Side-chain preferences of a nanobody against a sigma factor region 4 protein

The target is a Caulobacteraceae protein containing an RNA polymerase sigma factor 70 region 4 type 2 domain. The site is a mostly helical surface where hydrophobic patches lie between charged and polar side chains, and the binder is a 125-residue nanobody. All complexes described here are models, and each effect on binding is estimated from the modelled interface rather than measured.

Target sequence: MHISTENLELGGEEPSSERVLIVREDLSNLLLALEDMPPRRREILLLNRLDGLSYSQLAVRYGVTVSAIEKQMMKAIAHIHTRMGSHSDRTKS

Starting nanobody: QVQLQESGGGLVQAGGSLRLSCTTSGFTFSLGGFSWFRQAPGEEREFVGAISRRDGTTYYADSVKGRFTISRDNAKNTFYLQMNSLKTEDTAVYYCAAAFLRMGPTKDPRGWDYWGQGTQVTVSS

Computed backbone of the complex, before any changes:
């Protein structure tokens, strides 16, 4: 699975220089979070979100249950949320 | 911590119009796909429409096509549902949803990562 800025198109009209810089930073941080993710989990996420495979199709592809795919997606989103945050907050119970 | 907050719900006469807003906070509005769902009493949550991350294409359920329009305002981290020609069948709690990297729409609620708390829309005859 290859991850690039082209696969994560920002969409819409051509933005101003200031908007391009802000969006590129967000995209760069997302790409770093994705590279830090376990490879199978990352592949499942990208196949679902970019290529449009359903959880059922992914379950068949990997020989697992739909529930297992759901768990991988939940973990993928949690990973991104943690890495895209400004800092960790150890006080959250 | 991503939060979505709907607003703009209320009571409206059939044939009327209403605009819902979904304001997002937290990270990555520019990287998200967005959708609206609704849930009438005693029914499952139903897809209303979405905007594609890939090319900005909008998608709508057949029941609202031609009457509802989704738009976004990146500067305000807000997206909208403009509802025209409202019918009593449109009465529901409306939810906004977001997903990282969502390029194509999905009617499956499990395909959306974050949800608002919902806003009530009631259409009277």

In the starting model, the nanobody's CDR1 lies against target Asp26, Leu30 and Met84, while CDR3 runs past target Asn48, Arg49 and Leu50 and reaches Tyr55, Glu70 and Ile77. Each variant is made from, and compared with, the best design at that point, which I call the template.

Arg102Gln, in CDR3, is predicted to be damaging. In the template, Arg102 hydrogen bonds to target Asn48 while sitting close to the positive charge of target Arg49. Glutamine removes that like-charge pairing and can still form hydrogen bonds in principle, but the variant cannot be placed reliably on the target. The arginine seems to contribute more than any repulsion costs, and it stays.

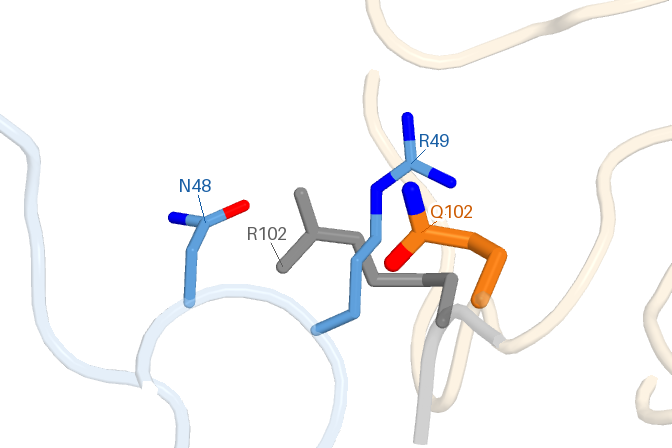
Arg102Gln with target Asn48 and Arg49, showing the old side chain in gray, the new one in orange and target residues in blue. In every panel, a dashed line is a polar contact in that particular model; some don't hold up in repeat predictions, and the text doesn't count them.

Leu31Tyr, in CDR1, is predicted to diminish binding. Leu31 rests against target Asp26, Leu27 and Leu30, whereas the tyrosine variant yields no dependable model of the complex. A plausible reading is that this helical patch suits a moderate aliphatic side chain better than a bulky ring with a polar tip. The template is unchanged.

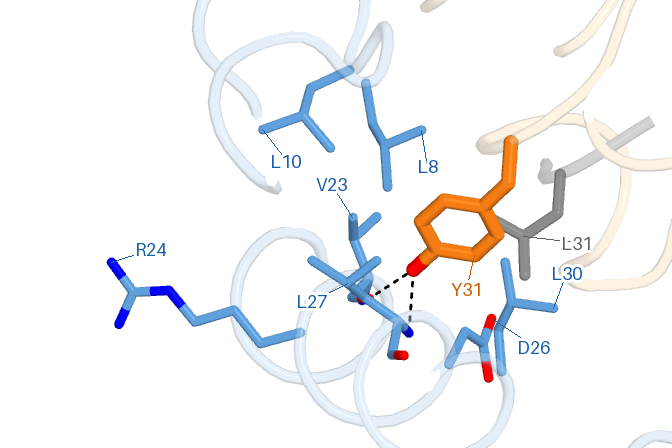
Leu31Tyr with nearby target residues, including Asp26, Leu27 and Leu30.

The CDR3 substitution Asp113Ser is predicted to be severely deleterious. Asp113 forms a salt bridge with target Arg49 and lies against target Ile77. With serine, the nanobody's position becomes uncertain. Serine is shorter and uncharged, so it cannot replace the salt bridge, which probably accounts for much of the loss. Aspartate is kept.

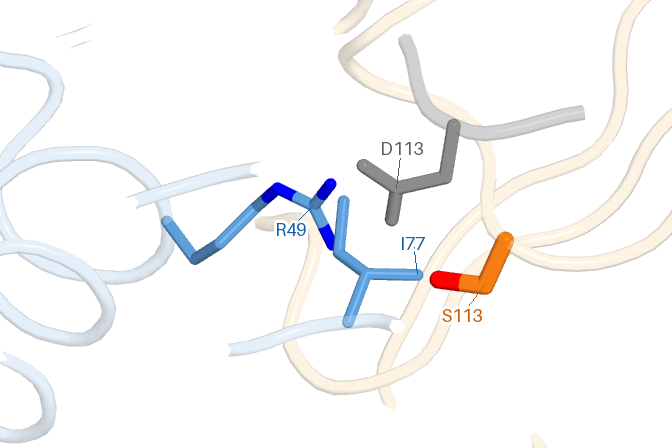
Asp113Ser beside target Arg49 and Ile77.

In CDR2, Arg53Ala is predicted to be beneficial. The arginine leans on target Leu10, while the alanine has no consistent contact with the target. The nanobody shifts, however, and its Arg102 gains a hydrogen bond to the backbone of target Asn48. The benefit may therefore be indirect: removing a long, charged side chain with no acidic partner on the target could let CDR3 settle better. This variant becomes the template.

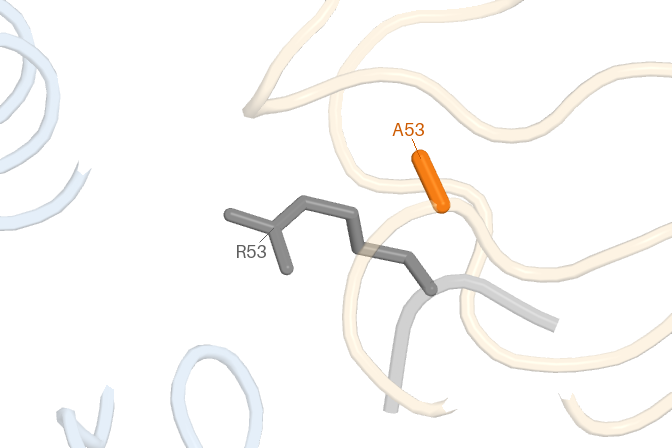
Arg53Ala, with the old binder laid onto the new pose and no target residue near enough to draw.

Asp113Leu is predicted to be very harmful. It gives up the aspartate's salt bridge to target Arg49, and no trustworthy arrangement of the complex emerges. Leucine might seem a good match for neighbouring target Ile77, but a hydrophobic side chain here fares badly, just as the small polar serine does. Together they suggest that the negative charge is what matters, and Asp113 remains.

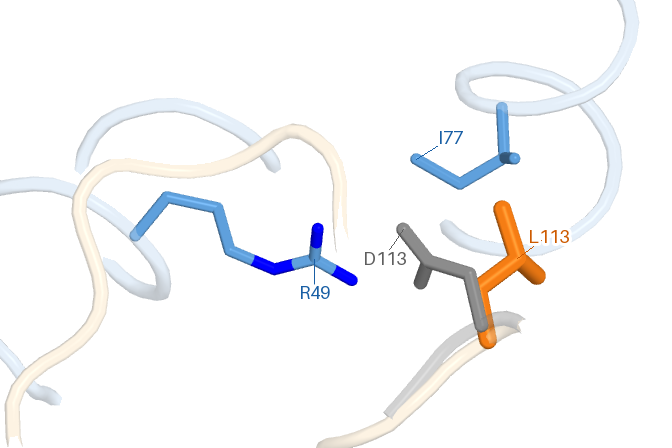
Asp113Leu laid onto the earlier design's pose, with target Arg49 and Ile77.

Phe100Leu, in CDR3, is predicted to be neutral. Phe100 hydrogen bonds through its backbone to target Arg49 and sets its ring against target Ile77 and Ile80. In a shifted pose, leucine keeps all of these contacts and also meets target His81. A backbone bond does not need a particular side chain, and the isoleucines apparently accept aliphatic as well as aromatic bulk. With no clear gain, the template keeps phenylalanine.

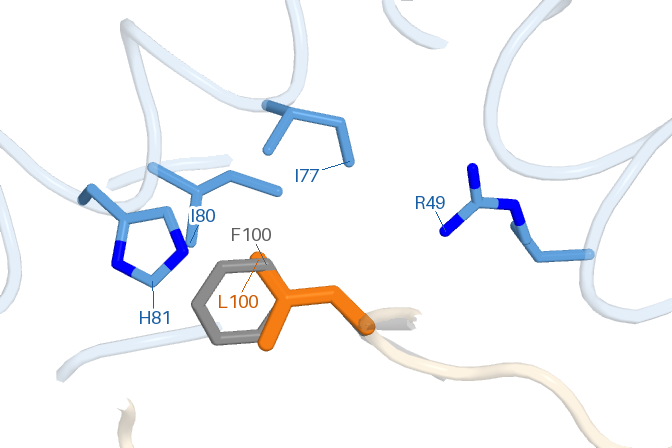
Phe100Leu among target Arg49, Ile77, Ile80 and His81.

Arg54Phe, in CDR2, is predicted to boost binding. Arg54 only grazes target Leu8, Leu10 and Arg19, and phenylalanine makes similarly faint contact with target Leu50. The nanobody repositions, bringing its Arg102 against target Arg49. Losing a positive charge near target Arg19 may help, although such light contacts do not explain the result by themselves. Phe54 joins Ala53 in the template.

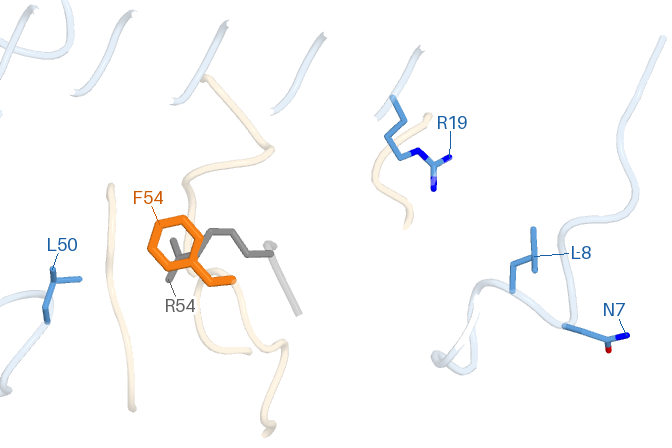
Arg54Phe with target Asn7, Leu8, Arg19 and Leu50.

For Ser30Leu, in CDR1, the predicted effect is highly damaging. Ser30 hydrogen bonds to target Asp26. Leucine finds no lasting contact, and over in CDR3, Tyr114 loses the contact it has with target Ile77 in the current template. A small hydroxyl is a natural partner for a carboxylate and a hydrocarbon is not, so the lost bond is the likely cause, perhaps compounded by loosening elsewhere. Serine is retained.

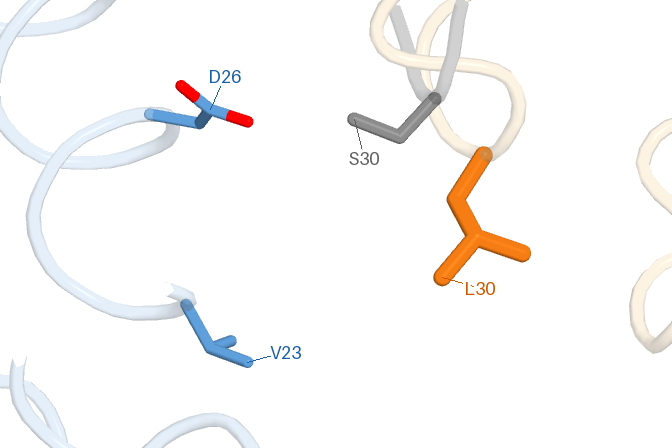
Ser30Leu near target Val23 and Asp26.

Arg102Asn is predicted to be deleterious. By now Arg102 hydrogen bonds to both the side chain and the backbone of target Asn48 and lies along target Arg49. Asparagine merely brushes Arg49, and the pose moves. Its amide is probably held too close to the nanobody backbone to reach Asn48 as arginine does, so the substitution is dropped.

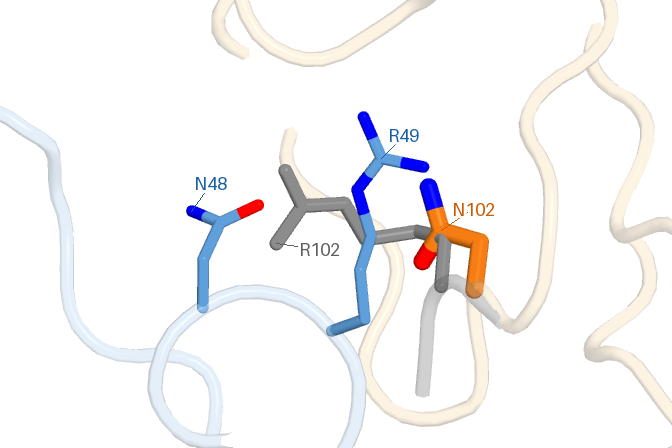
Arg102Asn next to target Asn48 and Arg49.

The CDR1 substitution Thr28Arg is predicted to be harmful. Thr28 nestles against target Asp26 and Met84. Arginine keeps the Met84 contact and adds a salt bridge to Asp26, along with hydrogen bonds to target Ser88 and the Met84 backbone. These local gains do not explain the outcome. Nanobody Tyr114 does come away from target Ile77, which hints that accommodating the long side chain has a cost elsewhere. A residue can look better connected while the whole interface fares worse, and Thr28 stays.

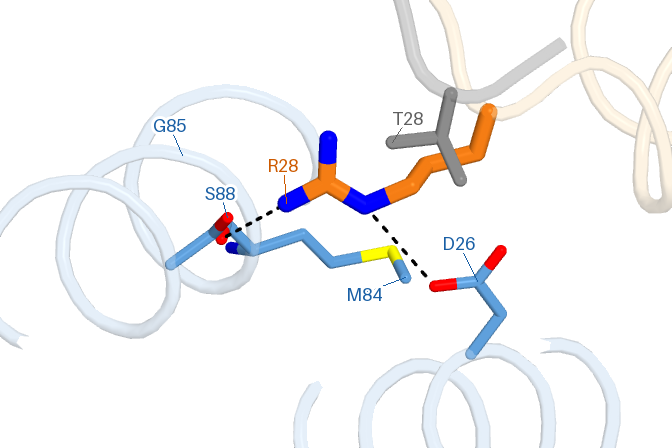
Thr28Arg with target Asp26, Met84, Gly85 and Ser88.

At the end of CDR3, Tyr114His is predicted to diminish binding. The tyrosine sits against target Ile77, but histidine holds no stable contact. The nanobody also shifts, and its Arg102 no longer lies along target Arg49. A smaller, more polar ring is presumably a poorer partner for isoleucine. The template keeps tyrosine.

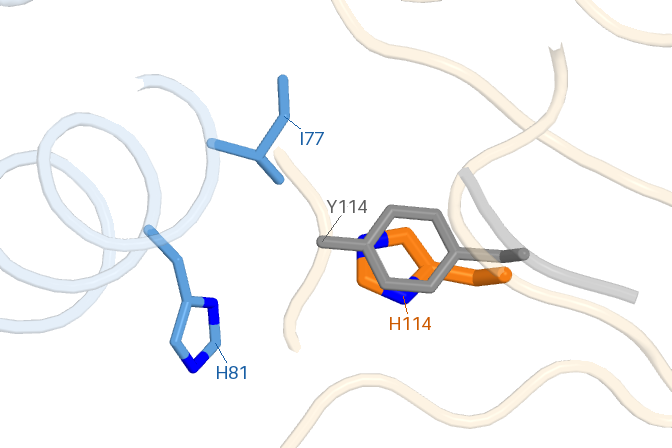
Tyr114His beside target Ile77 and His81.

Gly111Glu, in CDR3, is predicted to be advantageous. Glycine has only glancing contact with target Arg49 and Tyr55. Glutamate hydrogen bonds to target Asn48 and to the backbone of Tyr55, and also rests against that tyrosine. Neighbouring nanobody Arg110 gives up its backbone hydrogen bond to Tyr55 in exchange. The trade appears worthwhile, likely because glutamate brings both hydrogen bond acceptors and contact surface to a position that had no side chain. Glu111 is carried forward.

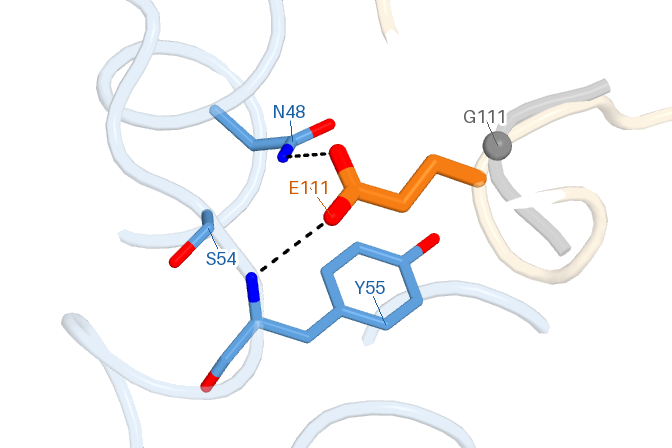
Gly111Glu with target Asn48, Ser54 and Tyr55.

Tyr114Phe is predicted to be harmless, with no clear gain either. Phenylalanine meets target Ile77 just as tyrosine does, so the hydroxyl looks dispensable. Taken with the histidine variant, this suggests that the useful feature is a largely nonpolar six-membered ring. Tyr114 remains in the template.

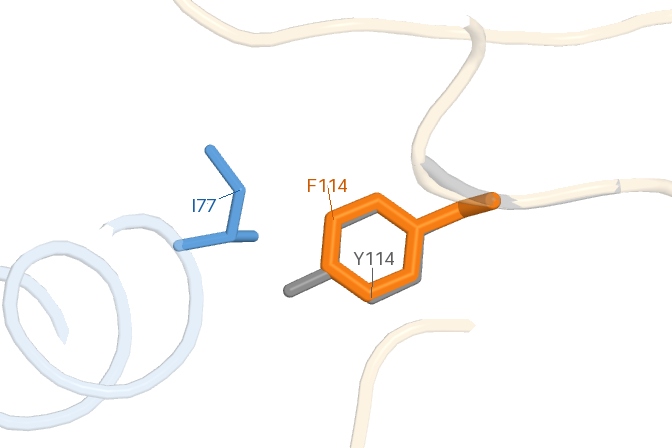
Tyr114Phe and target Ile77, with the old binder laid onto the new pose.

Glu111Arg is predicted to diminish binding sharply. Arginine still lies against target Tyr55 but lacks the glutamate's hydrogen bonds to target Asn48 and the Tyr55 backbone. In a shifted pose it forms a salt bridge with target Glu70, while nanobody Arg110 loses its own bridge to that residue and nanobody Tyr114 leaves target Ile77. The new ion pair thus seems only to replace an existing one, leaving the other losses uncompensated. Glutamate stays.

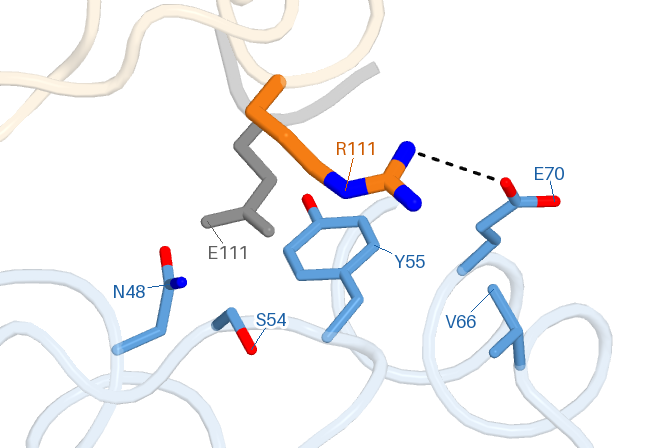
Glu111Arg among target Asn48, Ser54, Tyr55, Val66 and Glu70.

With Arg102Thr, the predicted effect is harmful. The arginine's hydrogen bonds to target Asn48 disappear, the pose changes, and threonine only skims target Arg49. Glutamine, asparagine and threonine all fall short here, so polarity alone appears insufficient. Arginine's reach and its guanidinium group are the likely advantages, and it is retained.

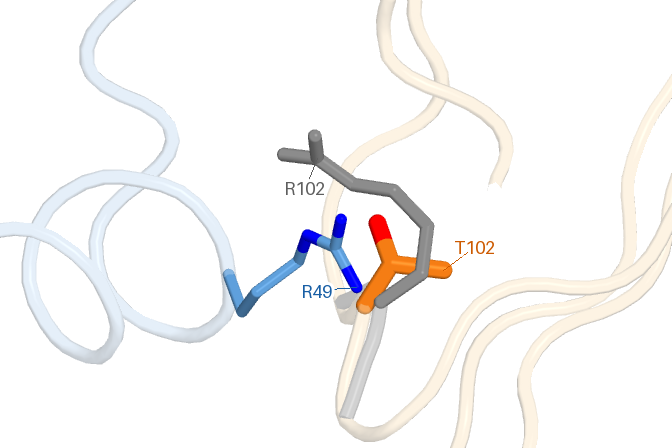
Arg102Thr and target Arg49, with the old binder laid onto the new pose.

Thr28Asn is predicted to be damaging. Threonine touches both Asp26 and Met84 of the target, whereas asparagine keeps only Met84. Nanobody Phe100 also loses a contact with target His81 that it has in this template. Since arginine and asparagine each disturb a CDR3 contact, the compact, branched threonine may help seat the nanobody as a whole. The substitution is not kept.

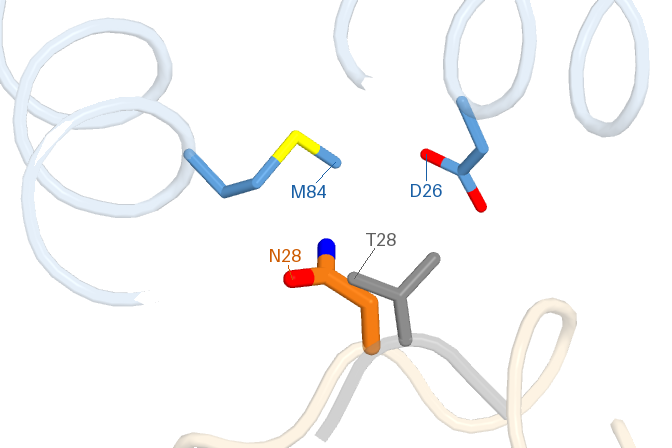
Thr28Asn near target Asp26 and Met84.

Glu111Ala is predicted to be strongly deleterious. Alanine cannot make the glutamate's hydrogen bonds to target Asn48 and the Tyr55 backbone, and it has only marginal contact with target Arg49 and Tyr55, much like the original glycine. Nanobody Tyr114 also parts from target Ile77. This supports the idea that glutamate's advantage comes from its own interactions rather than from simply replacing a flexible glycine. The template is unchanged.

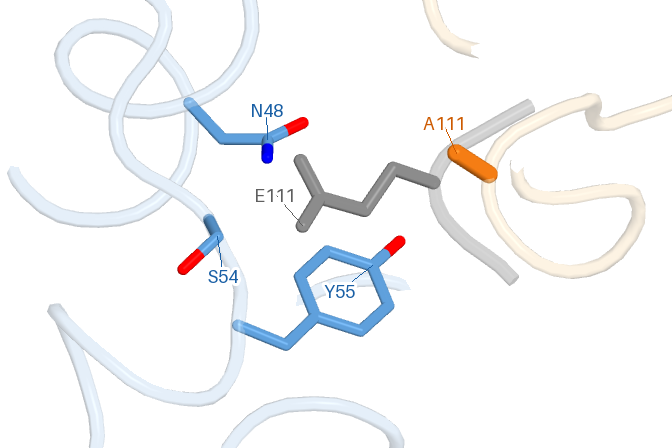
Glu111Ala with target Asn48, Ser54 and Tyr55.

The best design overall is Arg53Ala+Arg54Phe+Gly111Glu. It is predicted to bind far better than the starting nanobody, and its interface is modelled with confidence.

Final sequence: QVQLQESGGGLVQAGGSLRLSCTTSGFTFSLGGFSWFRQAPGEEREFVGAISAFDGTTYYADSVKGRFTISRDNAKNTFYLQMNSLKTEDTAVYYCAAAFLRMGPTKDPREWDYWGQGTQVTVSS

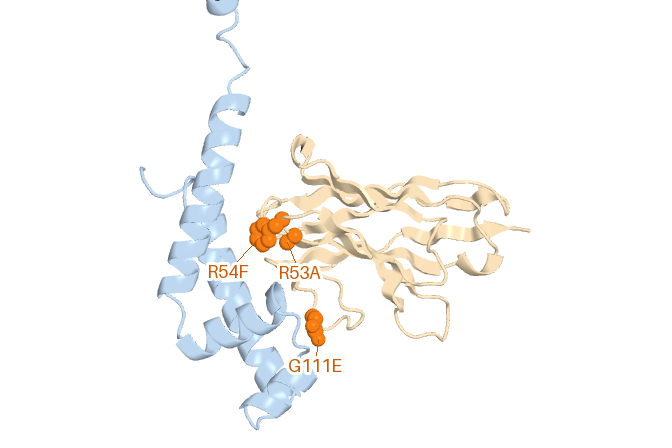
The whole final complex, with the target in pale blue, the binder in pale orange and the side chains that differ from the start as orange spheres.

The predictions favor a binder whose CDR3 is organized around target Asn48 and Arg49. That means aspartate at nanobody position 113 to pair with Arg49, glutamate at 111 to engage Asn48 and target Tyr55, and arginine at 102 to reach Asn48 despite the like charge nearby. The backbones of nanobody residues 100 and 103 also bond to Arg49, and nanobody Arg110 pairs with target Glu70, although positions 103 and 110 are not varied here. The target's hydrophobic patch around Ile77 allows some choice, accepting phenylalanine or leucine at nanobody position 100 and tyrosine or phenylalanine at 114.

In CDR1, the models favor modest side chains against target Asp26, Leu30 and Met84: threonine at 28, a hydrogen-bonding serine at 30 and leucine at 31. In CDR2, which makes little direct contact, they prefer alanine at 53 and phenylalanine at 54 to arginines. The largest predicted penalties come from removing the acid at 111 or 113 or putting leucine at 30. The predictions also argue against shorter polar residues at 102, histidine at 114, tyrosine at 31, and arginine or asparagine at 28, and against any new salt bridge that comes at the expense of contacts the binder already has.